User: A histidine near the start of the target chain meets two loops of this nanobody. The target is a PRD domain-containing protein from Sebaldella, possibly just one domain of it.

Target sequence: MEQNFLEDVRQHLGLSEADFSKYTENAAEVEKILEENNVIFTYEFKLVFYSHIVSFCQRLEAKEKLNVTNSGFEEEVSKEAYGISSKIITMLSEKYGTEADDLEIILAAIQIQLALEFQNQ

Starting nanobody: QVKLEESGGGLVQAGGSLRLSCAASGRTISLYSMGWFRQTPGKERELVAAIGPFNGRTHYADSVKGRFTISRDNAKSTVYLQMNSLKPEDTAVYYCAASYGYISGDYWGPGTQVTVSS

What surrounds that histidine?

Expert: With each chain numbered sequentially, not by an antibody scheme, it is the target's His12. The site also includes the target's helical Glu44, Phe45, His52 and Leu107, and a loop carrying Leu66 and Phe73. All structures and binding effects here are model predictions, with no experiment behind them. Each variant is compared with the template, the best design so far.

User: What does threonine 28 to asparagine do in the nanobody's CDR1? Thr28 has no steady target contact.

Expert: The variant is a poorer predicted binder and cannot be placed reliably on the target. The contacts offer no explanation.

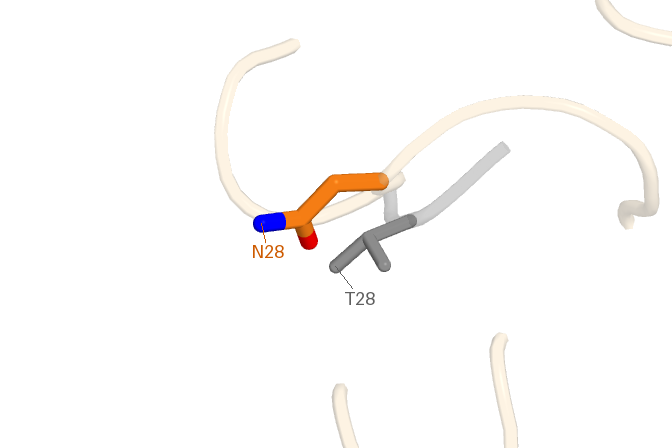
Threonine 28 to asparagine, overlaid on the template pose, with the old side chain gray and the new one orange; target residues, blue in these close-ups, are too distant to appear. Here and below, any dashes link polar atoms that lie close in one sampled model; a bond that most other predictions lack is treated as absent in the text.

User: In CDR3, Tyr102 rests on the target's Leu107. What about tyrosine 102 to phenylalanine?

Expert: The predicted effect is negative, and the binding pose becomes uncertain. Only the hydroxyl is removed, which suggests it matters, although no partner for it is evident.

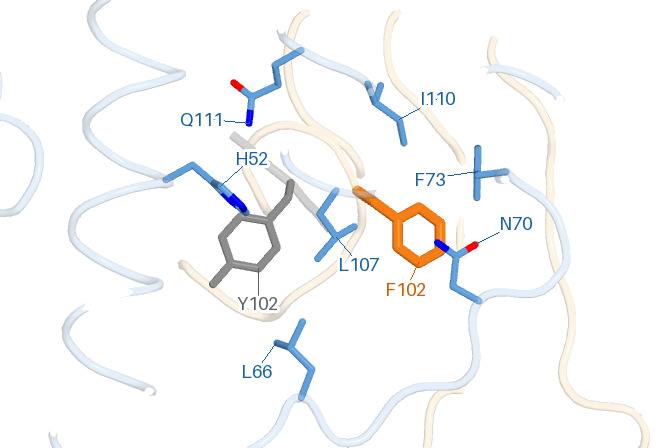
Tyrosine 102 to phenylalanine, with target His52, Phe73, Leu107, Ile110 and Gln111.

User: And alanine 50 to glycine in CDR2? Ala50 just grazes the target's Phe73.

Expert: It scores below the template, with no dependable pose. Glycine removes a methyl group and frees the backbone, which may loosen the surface facing Phe73.

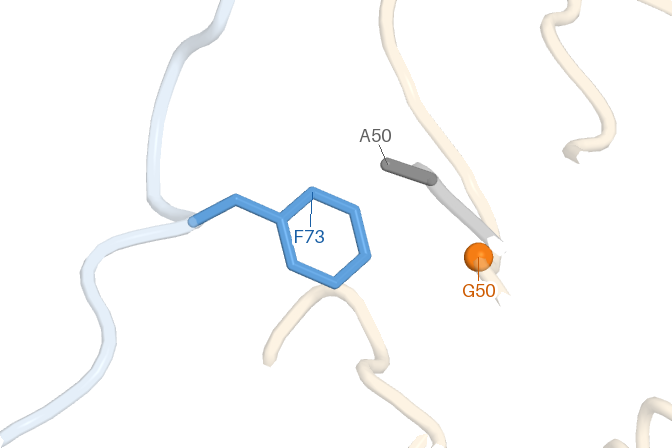
Alanine 50 to glycine, with target Phe73.

User: How does tyrosine 102 to lysine fare, replacing the ring against the target's Leu107?

Expert: It is predicted to be deleterious, and the placement is unreliable. A flexible, charged chain is probably a poor substitute for a ring beside leucine.

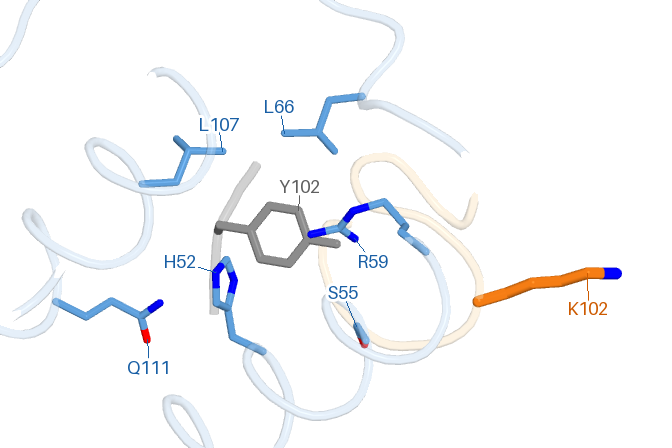
Tyrosine 102 to lysine, overlaid on the template pose, with target His52, Arg59, Leu107 and Gln111.

User: Take arginine 57 to asparagine, tyrosine 102 to leucine and isoleucine 103 to aspartate together. On the target, Arg57 touches Leu114 and forms a salt bridge with Glu117, Tyr102 meets Leu107, and Ile103 meets Phe73.

Expert: This is a poorer predicted binder, without a trustworthy pose. Losing the salt bridge, losing the ring or putting charge beside Phe73 could each contribute.

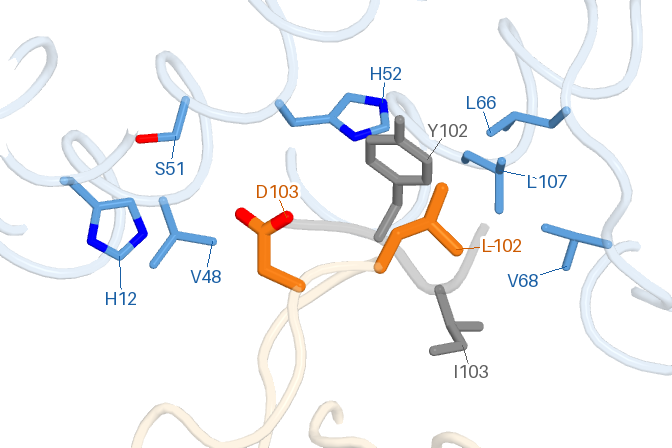
Tyrosine 102 to leucine and isoleucine 103 to aspartate, with target His52, Leu66, Val68 and Leu107.

User: CDR2's Phe54 lies against the target's Glu44 and Phe45. What happens with phenylalanine 54 to alanine?

Expert: The predicted effect is negative, and no clear pose emerges. A methyl group is probably too small to cover that patch.

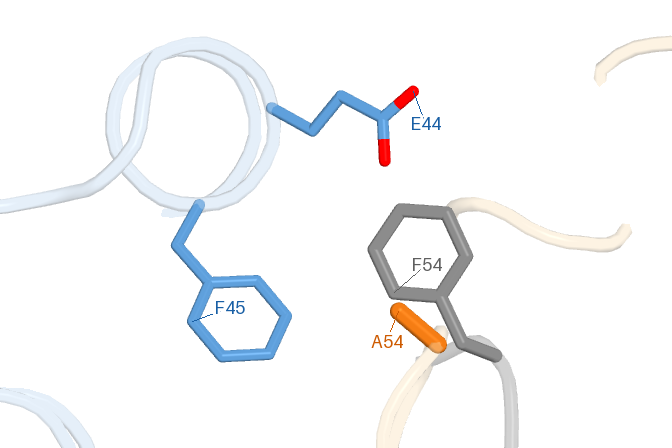
Phenylalanine 54 to alanine, overlaid on the template pose, with target Glu44 and Phe45.

User: What about leucine 31 to asparagine, phenylalanine 54 to tyrosine and tyrosine 102 to aspartate? Leu31 touches the target's His12 and Val48, Phe54 its Glu44 and Phe45, and Tyr102 its Leu107.

Expert: The combination scores below the template, its pose unresolved. Every mutation adds polarity at a packing contact, a plausible cost, but none can be blamed individually.

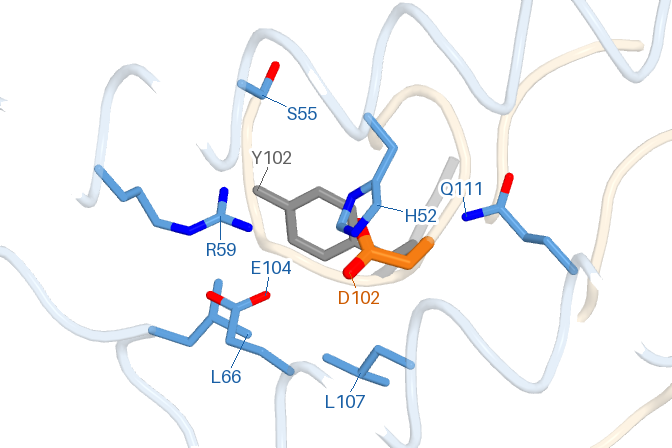
Tyrosine 102 to aspartate, with target His52, Arg59, Glu104 and Leu107.

User: And phenylalanine 54 to isoleucine, at that same contact with the target's Glu44 and Phe45?

Expert: This is a far better predicted binder and becomes the template. Ile54 keeps both partners. Elsewhere, the nanobody's Tyr32, Tyr100 and Ile103 gain contact with the target's His12, Ser55 and Leu66, respectively. Tyr100 loses its backbone hydrogen bond to the target's His52, and Ser104 eases away from Leu66. A compact, branched hydrophobe may fit better than a ring, letting the other loops resettle.

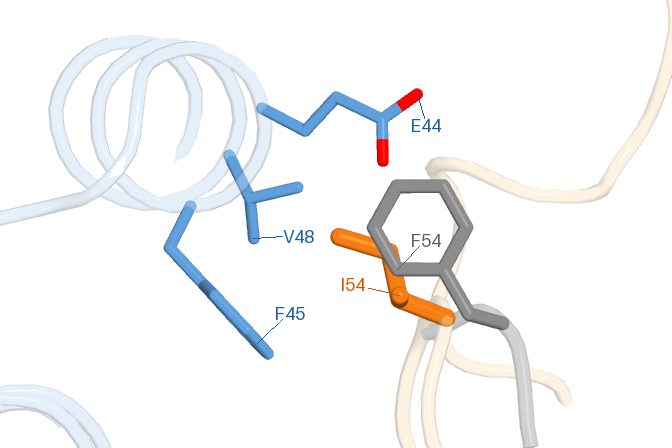
Phenylalanine 54 to isoleucine, with target Glu44, Phe45 and Val48.

User: Consider asparagine 55 to aspartate, tyrosine 100 to proline and serine 104 to threonine. Asn55 has no steady contact. Tyr100 hydrogen-bonds to the target's His12 backbone and touches its His12, Leu13, Ser51 and Ser55, while Ser104 skims its Ser55, Arg59 and Leu66.

Expert: Together they are predicted to be beneficial, and all are carried into the template. Asp55 brushes the target's Phe45, and Thr104 settles on Leu66. Pro100 sits against His12 and Leu13, its own backbone hydrogen-bonding to His12.

The nanobody's Leu31 trades packing against His12 and Val48 for a backbone bond to His12 and contact with Glu44. Tyr102 leaves the target's Phe73 and gains a backbone bond to His52. Proline may stiffen CDR3 and threonine adds a methyl for packing, but the credit cannot be divided.

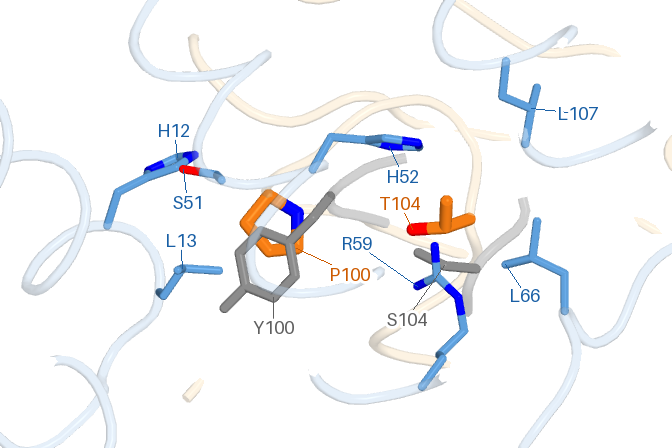
Tyrosine 100 to proline and serine 104 to threonine, with target His12, Leu13, His52 and Leu66.

User: Ile103 touches the target's Phe73. What does isoleucine 103 to leucine do?

Expert: It is predicted to be neutral, so the template keeps isoleucine. Leu103 holds Phe73 and also reaches the target's Leu107. Framework Arg45 gains a backbone hydrogen bond with the target's Thr69, while Leu31 loses its bond to His12. This hydrophobic spot seems to accept either shape.

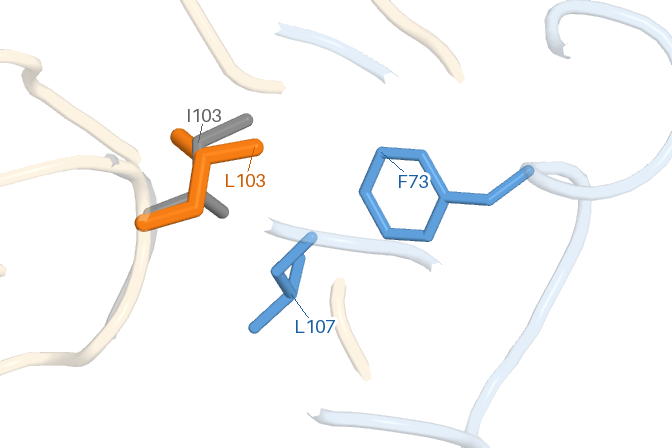
Isoleucine 103 to leucine, with target Phe73 and Leu107.

User: How about leucine 31 to glycine? Leu31 touches the target's Glu44 and bonds to its His12 through the backbone.

Expert: The variant scores below the template. Gly31 only skims the target's His12 and Val48, Pro100 stops packing against His12, and Tyr102 leaves the target's Leu114. New contacts from the nanobody's Tyr32, Arg45 and Trp108 do not compensate. Leucine's bulk probably helps seat CDR1.

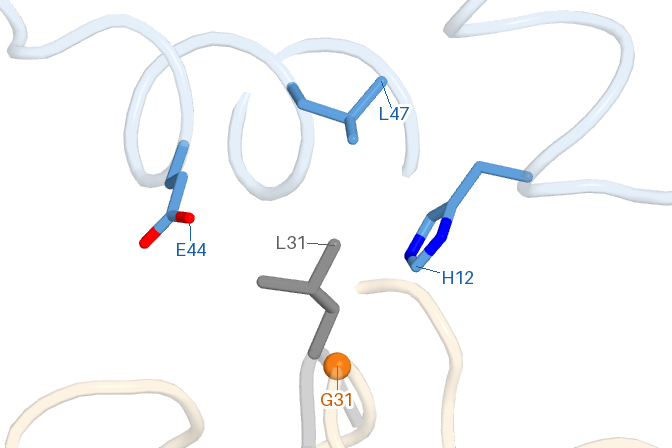
Leucine 31 to glycine, with target His12, Glu44 and Leu47.

User: Ile54 covers the target's Glu44 and Phe45. What follows from isoleucine 54 to aspartate?

Expert: The predicted effect is strongly negative. Asp54 hardly reaches Phe45, the nanobody's Leu31 loses its hold on His12 and Glu44, and Tyr102 loses its bond to His52. A short carboxylate likely suits neither an aromatic surface nor an acidic neighbour.

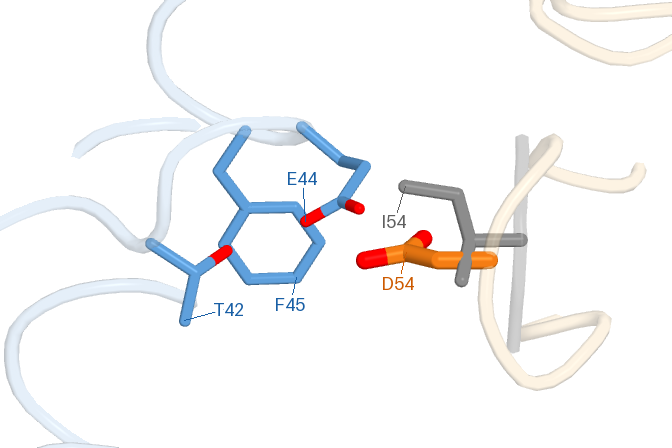
Isoleucine 54 to aspartate, with target Thr42, Glu44 and Phe45.

User: Suppose we combine leucine 31 to methionine, proline 100 to alanine and glycine 101 to isoleucine. Leu31 meets the target's His12 and Glu44, Pro100 its His12 and Leu13, and Gly101 lightly touches its Val48, Ser51 and His52.

Expert: That gives a much poorer predicted binder, with no reliable placement. Isoleucine may crowd the space glycine occupies, or CDR3 may slacken without proline; the mutations are not separated.

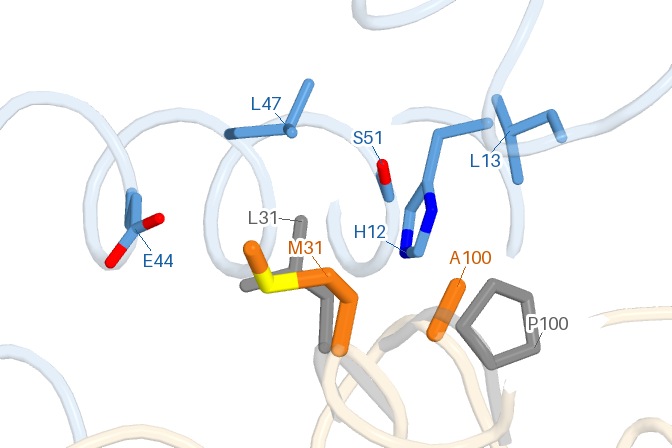
Leucine 31 to methionine and proline 100 to alanine, overlaid on the template pose, with target His12, Leu13 and Glu44.

User: Tyr32 leans on the target's His12. What about tyrosine 32 to serine?

Expert: It is predicted to be strongly deleterious. Ser32 scarcely contacts His12, and the nanobody's His59 and Tyr102 lose packing against the target's Glu76 and Leu114, respectively. The large ring probably braces the histidine as serine cannot.

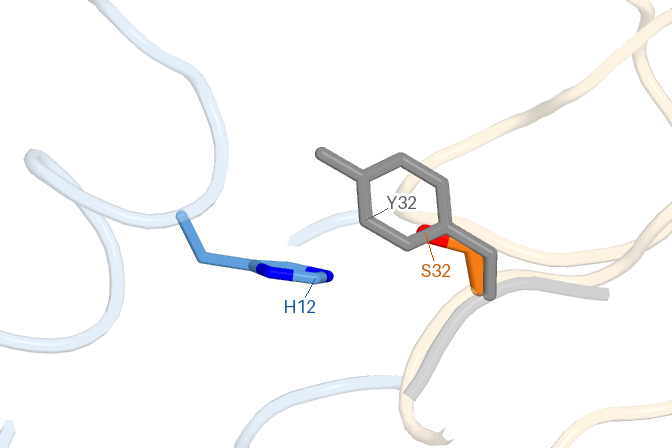
Tyrosine 32 to serine, with target His12.

User: Take arginine 57 to tyrosine, histidine 59 to arginine and tyrosine 102 to histidine. Arg57 touches the target's Leu114 and pairs with Glu117. His59 touches its Phe73, Glu76 and Ile110, hydrogen-bonding to Glu76. Tyr102 contacts its Ile110, Gln111 and Leu114, with a backbone bond to His52.

Expert: This variant scores far below the template. On the target, Tyr57 only brushes Glu75 and Ile110, while Arg59 forms a salt bridge with Glu75 and bonds to the Phe73 backbone. His102 touches His52, Leu107 and Gln111 but lacks the backbone bond. The new charge pair apparently cannot offset the losses, though no single cause is isolated.

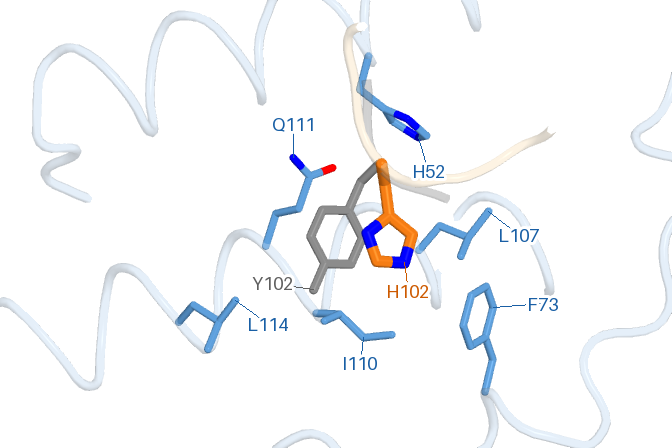
Tyrosine 102 to histidine, with target His52, Leu107, Ile110, Gln111 and Leu114.

User: And isoleucine 54 to glutamate, where Ile54 meets the target's Glu44 and Phe45?

Expert: It is a far poorer predicted binder. Glu54 brings its negative charge close to Glu44 and gives up the packing, while the nanobody's Leu31 again loses His12 and Glu44. Repulsion and lost hydrophobic cover are the likely causes, consistent with aspartate here.

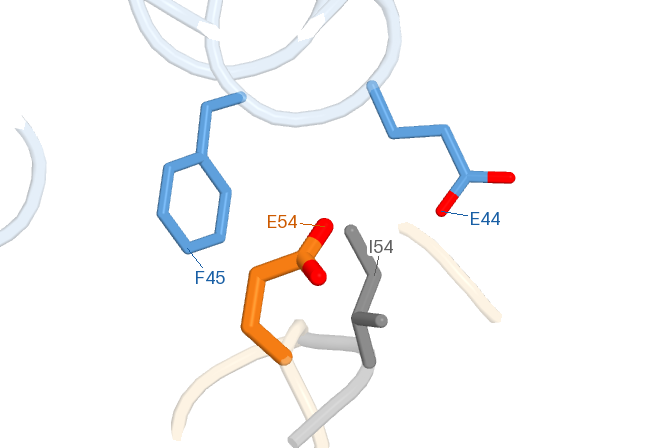
Isoleucine 54 to glutamate, with target Glu44 and Phe45.

User: His59 spans the target's Phe73, Glu76 and Ile110, with a hydrogen bond to Glu76. What does histidine 59 to threonine do?

Expert: The predicted effect is large and negative. Thr59 retains only Phe73, and the nanobody's Ile103 loses contact with that ring. Histidine seems to have the shape to pack here while also bonding to Glu76.

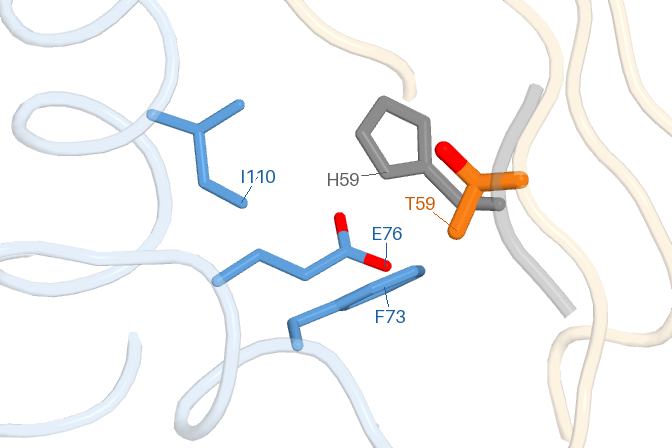
Histidine 59 to threonine, with target Phe73, Glu76 and Ile110.

User: Asp55 makes only glancing contact with the target's Phe45. How does aspartate 55 to tyrosine fare?

Expert: It scores above the template and replaces it. Tyr55 lies against the target's Phe45, Leu114 and Phe118, although Tyr102 leaves Leu114 and Leu31 loses its bond to His12. The ring probably covers a hydrophobic patch that aspartate leaves open.

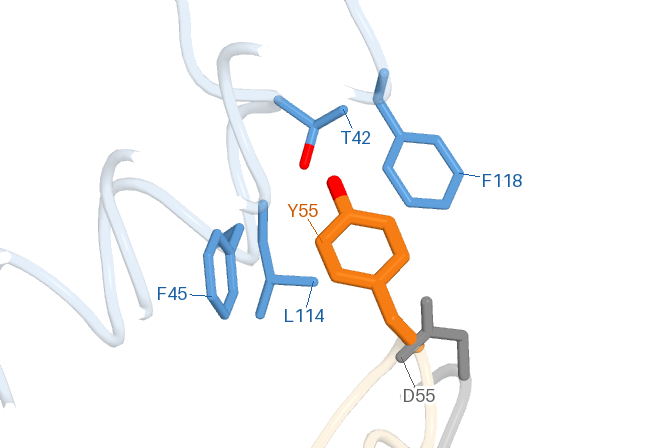
Aspartate 55 to tyrosine, with target Thr42, Phe45, Leu114 and Phe118.

User: Tyr102 now touches the target's Phe45, His52, Ile110 and Gln111, and its backbone bonds to His52. What about tyrosine 102 to leucine alone?

Expert: That mutation is predicted to be strongly deleterious. Leu102 keeps the backbone bond, Ile110 and Gln111, and reaches the target's Leu107, but no longer packs against Phe45 or His52. The nanobody's Tyr55 also loses Leu114, and His59 loses Ile110. Given the phenylalanine result, this site seems to need the whole tyrosine, ring and hydroxyl.

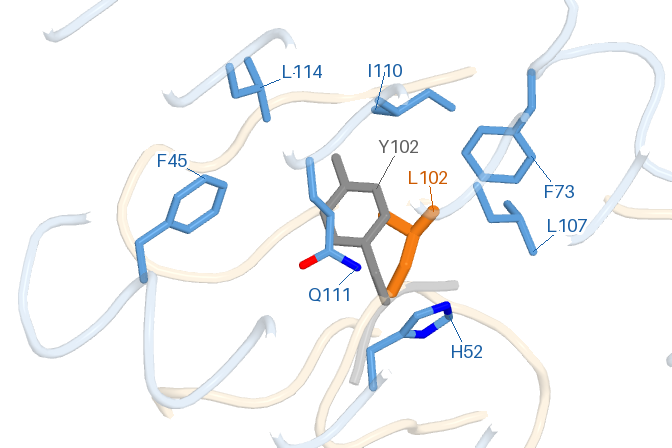
Tyrosine 102 to leucine, with target Phe45, His52, Leu107, Ile110 and Gln111.

User: Which design comes out best overall?

Expert: The one carrying phenylalanine 54 to isoleucine, asparagine 55 to tyrosine by way of aspartate, tyrosine 100 to proline and serine 104 to threonine. It is a far better predicted binder than the start, with a confidently modelled interface.

Final nanobody: QVKLEESGGGLVQAGGSLRLSCAASGRTISLYSMGWFRQTPGKERELVAAIGPIYGRTHYADSVKGRFTISRDNAKSTVYLQMNSLKPEDTAVYYCAASPGYITGDYWGPGTQVTVSS

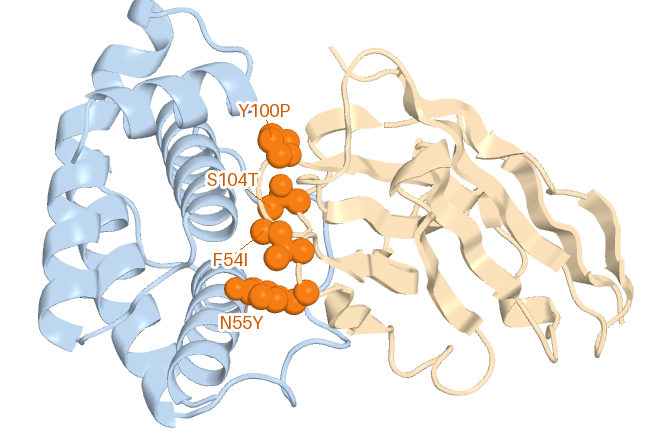
The whole final complex, target pale blue and nanobody pale orange, with side chains that differ from the start as orange spheres.

User: So what does this target want from a binder?

Expert: The predictions favor hydrophobic cover around the target's Phe45: a branched Ile54 against it and Glu44, and an aromatic Tyr55 extending to Leu114 and Phe118. They favor Tyr102 among the target's Phe45, His52, Ile110 and Gln111, and His59 bridging its Phe73 and Glu76. Near the target's His12, they prefer Tyr32's ring, with the bulk of Leu31 alongside. Nanobody position 103 accepts isoleucine or leucine.

Support is less direct for the nanobody's Pro100, Gly101 and Thr104, and for Arg57's salt bridge to the target's Glu117, since these change only in combinations.

On the nanobody, the predictions argue against acidic or tiny residues at 54, shrinking the side chains at 31, 32, 50 or 59, asparagine at 28, and every replacement tried for Tyr102.